# Mutations in a minibinder designed against a Sphingomonas DUF697 protein

The starting design was a helical minibinder of 79 residues, and it had no dependable modelled position on its target, a DUF697 domain-containing protein from Sphingomonas (the sequence used may be a single domain of it). All structures and outcomes here are computational predictions, untested by experiment.

Target: MHIKDQQQLARVRAECRRLVTKRSLFSAATGALPGGIAGAASDIVNLRSLLPAVNKKFGLDPTQVDELDEQMKEQVAVTVARIGSGFIGKLITEGMIATVLKQVGVRLATKTAASYVPVIGSGVAAGLSFGMMKLIGNKHVEDCYDVVGEMLAAQASPTAPSGAA

Starting design: NKAEKFFIAANKLFIKFFISLKKEKKSGNLKEEPALKKADYYISLAKKVVDDDDDDDVKDEVKSNKKFFKLAIKIMKNQ

In silico complex, binder last:
């Protein structure tokens, strides 16, 4: 989908945030089922599907970025570097996902006192899966939103510098 | 960042909510309507962390967390 204005961008953002919620609920449900895929493995599988789908909906998968003209490719690269996104315009690997899951999982466990994990079992695992998916997924959606927003601004003012100064 | 504050608070309270569900299940007292009311109570506590819950992103997180708490009830009843 080619995003041509702010109205389309806002609609895509809303679609992607709904997708993140749907996948976060699915990950929590599958992680909590007896005999289901446990913990981080389920989250890796779900994020391998979710993060590229969000890239594609924003027009930011590797192929879509490669097809941009050179001026717009540079704008994307500058914006991605400024915001620090690890996923935009990239082939997303299990290793990249595992690293982010570990970082976010530690942070979320610290903030929620999820040290109860051994005592509570599948309920705490489901809460962590839901939380990690929502935090990672929504952060990625906002990063994509920011990148495309900068692209639209650059198209409206081709002589103006990007928002970074 | 208001939505993230709400979400972290809701996730912390989910742990307490889940422990409560487990107790009700163990005693044979787990019923859907009281559990749903308890879920709403915990969500309302999480909303207080944010003071301004008119933010659209906060509203979305409230909805998503309500769905998550309801999922937990369904899972607990099926155990």
């Amino acid at each position: 989908m080619h995003i041509k204005d702010q109205q389309q961008l806002a609609r895509v953002r809303a679609e992607c945030r709904r997708l993140v919620t749907k996948r976060s609920l699915f990950s929590a449900a599958t992680g909590a089922l007896p005999g289901g895929i446990a913990g981080a493995a389920s989250d890796i599988v779900n994020l391998r599907s979710l993060l590229p789908a969000v890239n594609k909906k924003f027009g930011l998968d590797p192929t879509q970025v490669d097809e941009l003209d050179e001026q717009m490719k540079e704008q994307v690269a500058v914006t991605v570097a400024r915001i620090g996104s690890g996923f935009i315009g990239k082939l997303i690997t299990e290793g990249m996902i595992a690293t982010v899951l570990k970082q976010v999982g530690v942070r979320l466990a610290t903030k929620t006192a999820a040290s109860y994990v051994p005592v509570i079992g599948s309920g705490v695992a489901a809460g962590l899966s839901f939380g990690m998916m929502k935090l990672i997924g929504n952060k990625h959606v906002e990063d994509c939103y920011d990148v495309v927003g900068e692209m639209l601004a650059a198209q409206a003012s081709p002589t103006a510098p990007s928002g970074a100064a | 960042n208001k939505a993230e504050k709400f979400f972290i608070a809701a996730n912390k309270l989910f742990i307490k909510f889940f422990i409560s569900l487990k107790k009700e299940k163990k005693s044979g007292n787990l019923k859907e309507e009281p559990a749903l009311k308890k879920a709403d109570y915990y969500i309302s506590l999480a909303k207080k962390v944010v003071d301004d819950d008119d933010d659209d992103d906060v509203k979305d997180e409230v909805k998503s967390n309500k769905k998550f708490f309801k999922l937990a009830i369904k899972i607990m009843k099926n155990q």

A script chose the mutations, and each design was built on, and compared with, the best one so far, called the baseline. Mutated positions always belong to the binder, and the target's residues are identified as such.

## 1. I8→E + S64→H

Our model estimated that I8→E + S64→H diminished binding. The pair replaced a hydrophobic side chain with an acid on helix 1 and a small hydroxyl with an imidazole ring on helix 3. Neither complex was placed reliably, so contacts could not explain the loss.

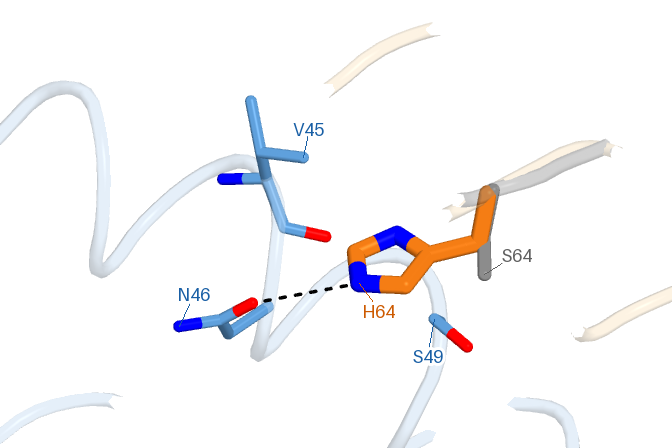
S64→H near target V45, N46 and S49, with the old binder overlaid on the new pose; in close-ups, old side chains are gray, new ones orange and target residues blue. Only one of the repeated predictions is pictured each time, with dashes for its possible hydrogen bonds; the text follows the consensus of the predictions, so the two can differ.

## 2. E61→R + N65→H

For E61→R + N65→H, predicted binding was lower. These mutations reversed a charge on helix 3 and added a ring one turn along. The binder's position remained uncertain, leaving the cause unknown.

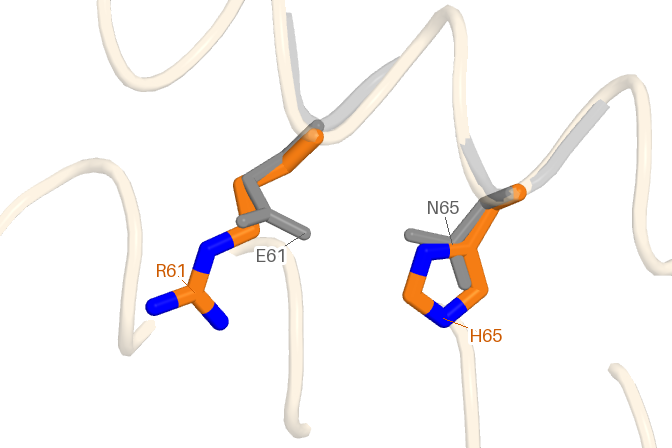
E61→R + N65→H, with the old binder overlaid on the new pose and no target residue near enough to draw.

## 3. F7→W + I8→D

As a result of F7→W + I8→D, modelled affinity was lost. Helix 1 received a larger aromatic ring beside an aspartate, which generally suits helices poorly, but there was no trustworthy interface against which to judge either.

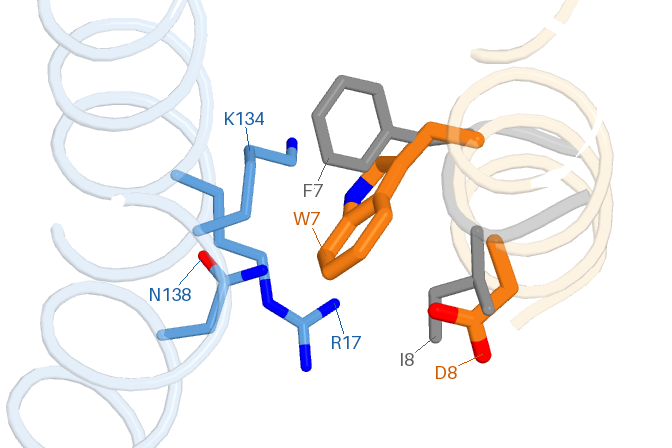
F7→W + I8→D near target R17, K134 and N138, with the old binder overlaid on the new pose.

## 4. F18→Y + F68→L

The binder was next changed by F18→Y + F68→L, and predicted binding was impaired. One ring gained a hydroxyl on helix 1, while another gave way to an aliphatic side chain on helix 3. With the pose unresolved, neither could be held responsible.

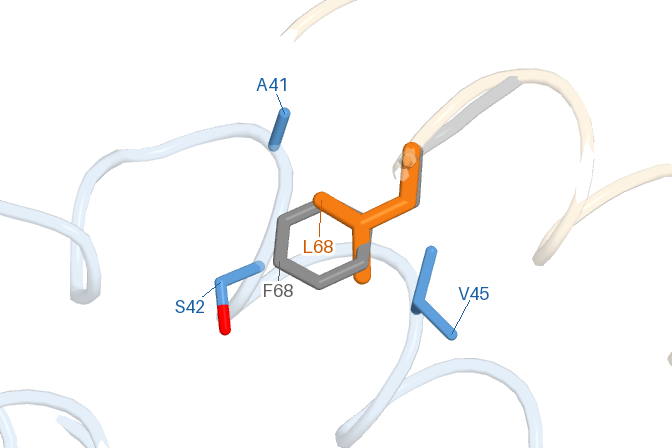
F68→L near target A41, S42 and V45, with the old binder overlaid on the new pose.

## 5. F7→Y

The design carrying F7→Y underperformed the baseline in predicted binding. Only a hydroxyl had been added to this helix 1 ring, and the placement was again too doubtful to suggest a reason.

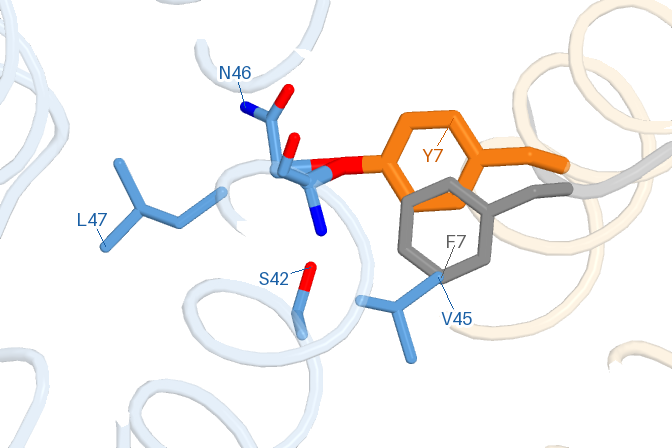
F7→Y near target S42, V45, N46 and L47, with the old binder overlaid on the new pose.

## 6. E4→S + K67→N + L71→M

Our model estimated that E4→S + K67→N + L71→M weakened binding. The set removed a charge from each of helices 1 and 3 and exchanged leucine for the more flexible methionine. No credible pose emerged to interpret, and the starting design remained the baseline.

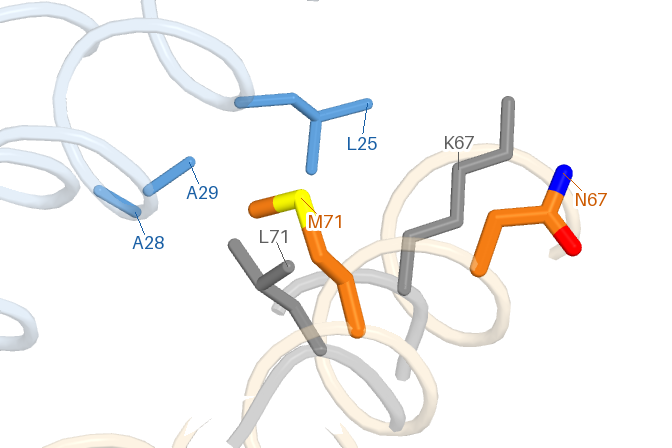
L71→M and K67→N near target L25, A28 and A29.

## 7. K22→E

For K22→E, predicted binding was higher, and this design became the baseline. The binder now took a definite position, with E22, on helix 1, just grazing target G121 in a loop. So faint a contact hardly explained the gain. Reversing the charge on a lysine-rich helix may instead have helped the binder settle into one orientation.

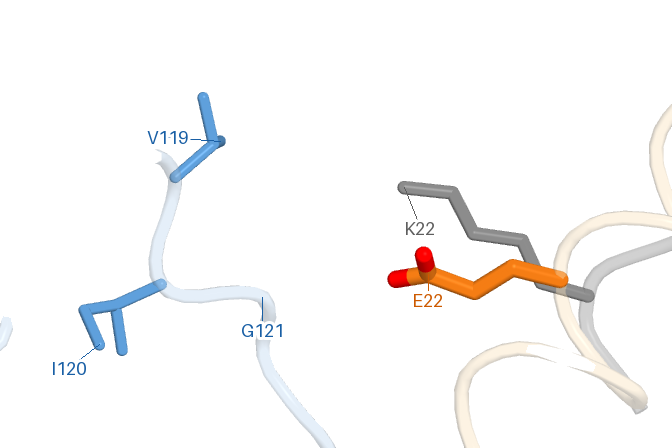
K22→E near target V119, I120 and G121.

## 8. D57→Q + F68→I

As a result of D57→Q + F68→I, much of the modelled affinity was lost. On helix 3, D57 had formed a salt bridge with target R13, and F68 had lain against target L25, A28, A126, G127 and F130. After mutation the pose was uncertain again. Glutamine lacks the charge for that bridge and isoleucine covers less surface than a phenyl ring, so either loss could have mattered.

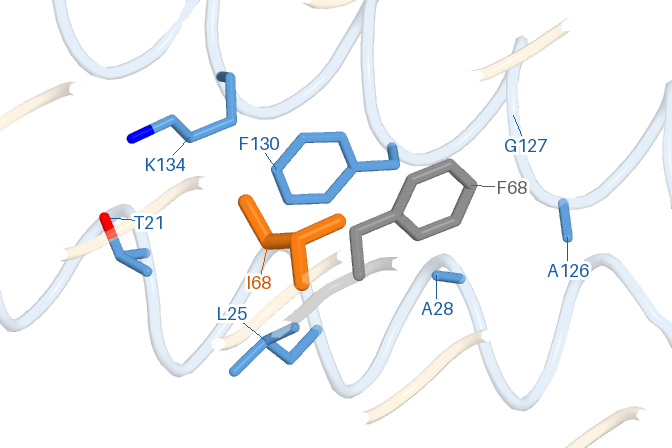
F68→I among target T21, L25, A28, A126, G127, F130 and K134.

## 9. N11→M + K23→E

The binder was changed by N11→M + K23→E, and a large enhancement of predicted binding followed. On helix 1, N11 had rested against target T112, whereas M11 reached target F130, an aromatic partner well suited to a flexible, nonpolar side chain. Position 23 had no persistent contact in either form, and D57 gained a salt bridge to target R17. The methionine offered the more visible explanation, but the charge reversal may have contributed. Both were carried forward.

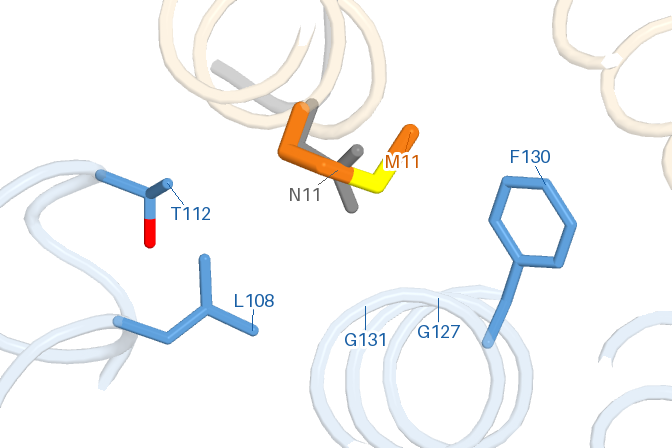
N11→M among target L108, T112, G127, F130 and G131.

## 10. F14→H

The design carrying F14→H fell below the baseline in predicted binding. F14, on helix 1, had covered target G123 and G127, where the absence of side chains leaves a flat stretch of helix. H14 held no lasting contact, although binder M76 now met target G123. The smaller, more polar ring was probably a poorer cover for this surface.

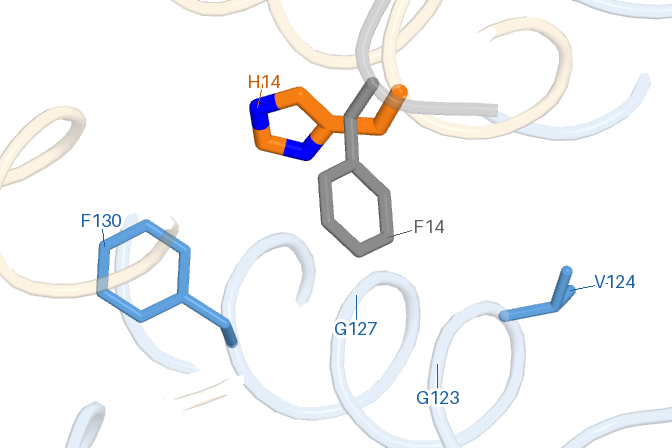
F14→H near target G123, V124, G127 and F130.

## 11. D57→T

Our model estimated that D57→T diminished binding. The aspartate had formed salt bridges with target R13 and R17, while threonine merely leaned against R17. As the only mutation, it suggested that negative charge mattered beside these arginines.

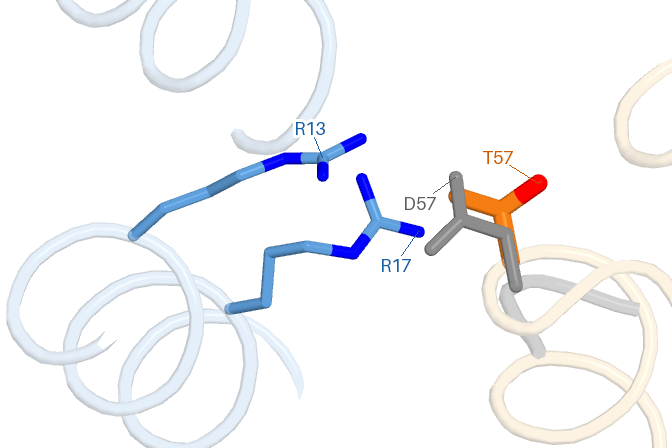
D57→T beside target R13 and R17.

## 12. I8→L + F18→Y + K67→L

For I8→L + F18→Y + K67→L, predicted binding was higher, and all three entered the baseline. L8 kept the contact of I8 with target K111 but not that with L135. Position 18 stayed against target G123, and position 67 against target L25. Leucine plausibly suited that nonpolar neighbour better than lysine had, but the contacts changed too little to explain the gain. F18→Y had also appeared in the unsuccessful design 4, so its own effect remained unclear.

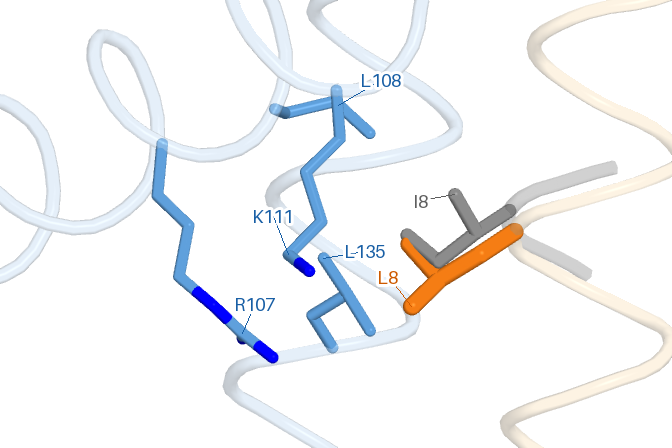
I8→L near target R107, L108, K111 and L135.

## 13. K12→G + D57→S + L67→A

As a result of K12→G + D57→S + L67→A, modelled affinity fell sharply. K12 had lain against target T112, which glycine only brushed, and the salt bridge from D57 to target R13 dwindled to a glancing touch. A67 still met target L25, with a smaller side chain. Glycine may also have destabilised helix 1. The effects could not be separated, although removing the charge at 57 had again accompanied a loss.

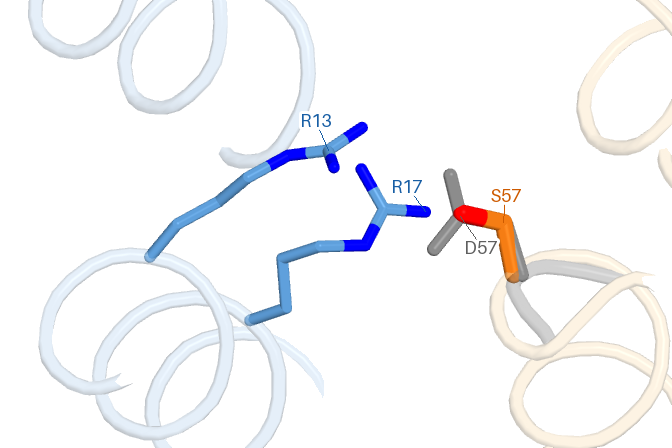
D57→S beside target R13 and R17.

## 14. F7→D + F14→N + Y18→V

The binder was changed by F7→D + F14→N + Y18→V, and predicted binding was impaired. F7 had nestled among target F130, G131, K134 and L135, whereas D7 only hydrogen-bonded to target N138. N14 left target G123 and G127 and scarcely reached F130, while V18 met target V124 as well as G123.

Elsewhere, binder E4 and L8 lost target L135 and K111 respectively, M11 moved from target F130 to L128 and G131, and E22 hydrogen-bonded to the target G123 backbone. The new contacts apparently did not compensate for stripping the aromatic rings from this face of helix 1.

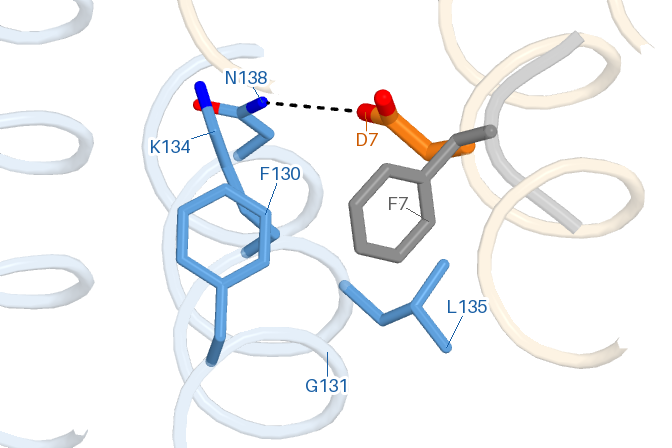
F7→D near target F130, G131, K134, L135 and N138.

## 15. F7→E + L8→W + Q79→L

The design carrying F7→E + L8→W + Q79→L fell far short of the baseline in predicted binding. E7 retained target K134 and L135, forming a salt bridge with the lysine, but lost F130 and G131. W8 exchanged target K111 for V104, R107, L108 and L135. In the terminal loop, L79 lost the hydrogen bond from Q79 to target S122.

Binder M11, K12 and I15 found new partners in target G131, K111 and L128 respectively, while E4, M11 and F14 lost target L135, F130 and G123. Helix 1 seemed to have shifted, and neither a new salt bridge nor a larger ring had ensured a better fit.

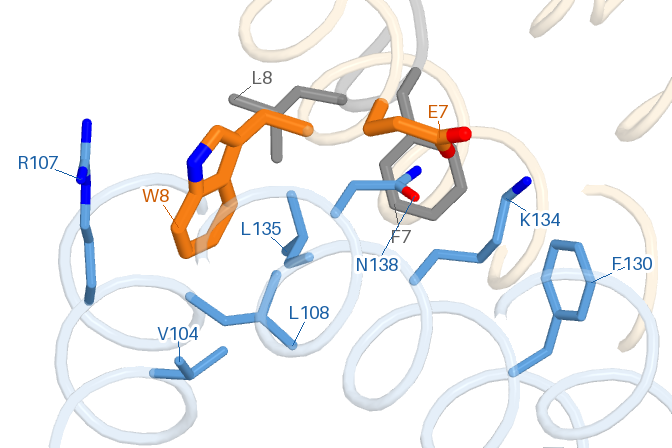
F7→E and L8→W near target V104, R107, L108, F130, K134, L135 and N138.

## 16. F14→Y + A72→I

Our model estimated that F14→Y + A72→I boosted binding, and the pair was kept. Y14 covered target G123 and G127 as phenylalanine had, and added a hydrogen bond to the backbone of G123, which glycine leaves accessible. On helix 3, A72 had no regular partner, and I72 just reached target A126. Binder Y18 also gained target V124, and L71 gained target L25. The hydrogen bond was a plausible contributor, though the tyrosine was not tested alone.

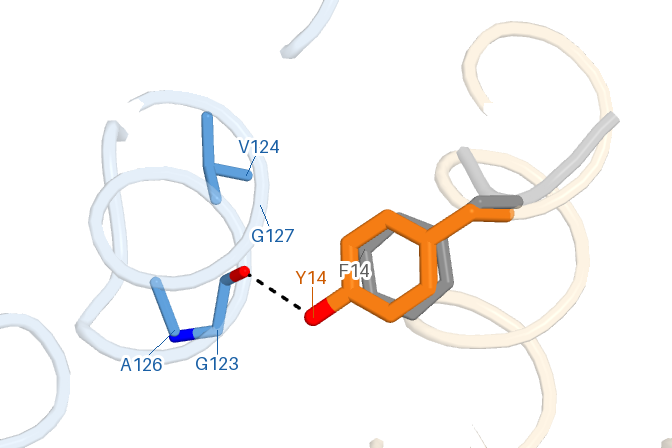
F14→Y near target G123, V124, A126 and G127.

## 17. F7→V + Y14→W + D57→M

For F7→V + Y14→W + D57→M, predicted binding was much lower. V7 kept target G131 and L135 but lost F130 and K134. M57 lay against target R17 in place of the salt bridge to R13. W14 preserved the tyrosine's contacts, including the backbone hydrogen bond, making positions 7 and 57 the likelier causes. Binder M11 again slid from target F130 to L128 and G131, and I15 replaced K12 against target T112.

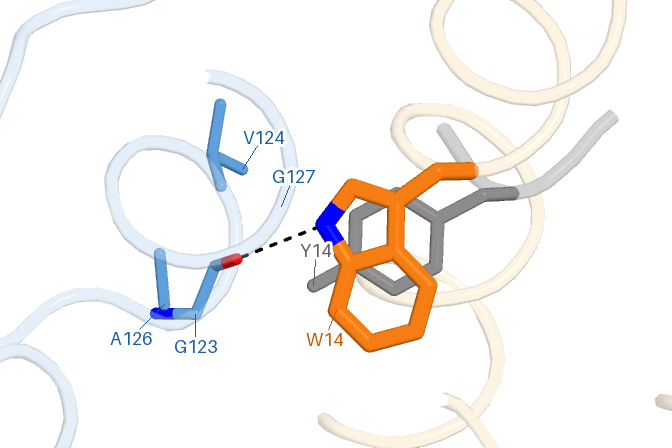
Y14→W near target G123, V124, A126 and G127.

## 18. Y18→K + L67→K + L71→V

As a result of Y18→K + L67→K + L71→V, modelled affinity dropped steeply. In the baseline, Y18 hydrogen-bonded to the target G123 backbone and rested on G123 and V124; K18 kept only the contact with G123, without the bond. K67 still met target L25, but the shorter V71 lost L25 and retained only A29. Added charge beside nonpolar surface and reduced coverage probably shared the blame.

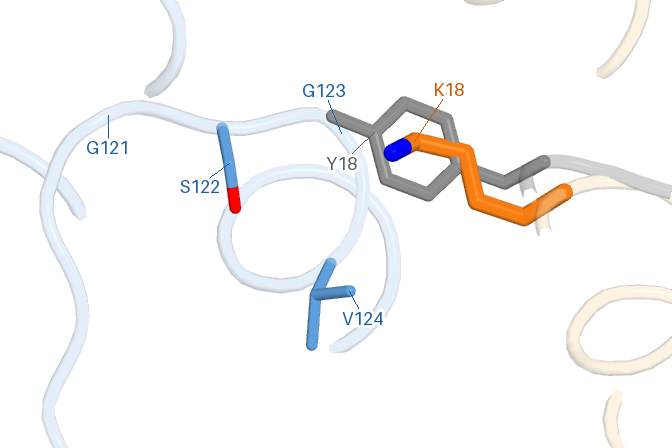
Y18→K near target G121, S122, G123 and V124.

## The final design and what the target favored

Design 16 was the best overall, with a confidently modelled interface and far better predicted binding than the start. It carried I8→L + N11→M + F14→Y + F18→Y + K22→E + K23→E + K67→L + A72→I.

Final design: NKAEKFFLAAMKLYIKFYISLEEEKKSGNLKEEPALKKADYYISLAKKVVDDDDDDDVKDEVKSNKLFFKLIIKIMKNQ

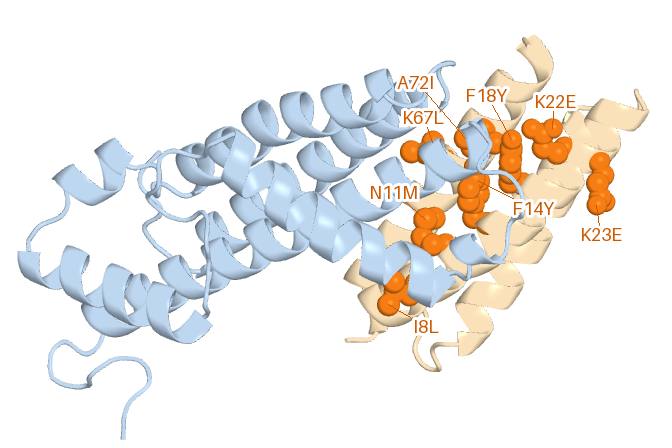
The final complex, with the target pale blue, the binder pale orange and side chains that differ from the start as orange spheres.

On helix 1, the predictions favored phenylalanine at 7, against target F130, G131, K134 and L135, and methionine at 11, against target L108 and F130. They favored tyrosines at 14 and 18, covering target G123, V124 and G127 while hydrogen-bonding to the G123 backbone. Binder E4, L8, K12 and I19 bordered this core, and glutamates at 22 and 23 accompanied gains without becoming interface anchors.

On helix 3, the predictions favored an acid at 57, facing target R13. Binder E61 formed salt bridges with target R17 and K134 and a hydrogen bond with N138, and S64 hydrogen-bonded to K134, although neither was mutated in a reliable pose. Beyond them, the preferred surface was nonpolar: L67, F68, L71 and I75 together covered target L25, A28, A29 and A32, with F68 also reaching target A126, G127 and F130.

Much of this evidence came from combined mutations, and the clearest single warnings were against neutralising position 57 and placing a small polar ring at 14. More tentatively, the predictions favored avoiding any replacement of F7 or F68, glycine at 12, lysine at 18 or 67, and shorter side chains at 67 and 71.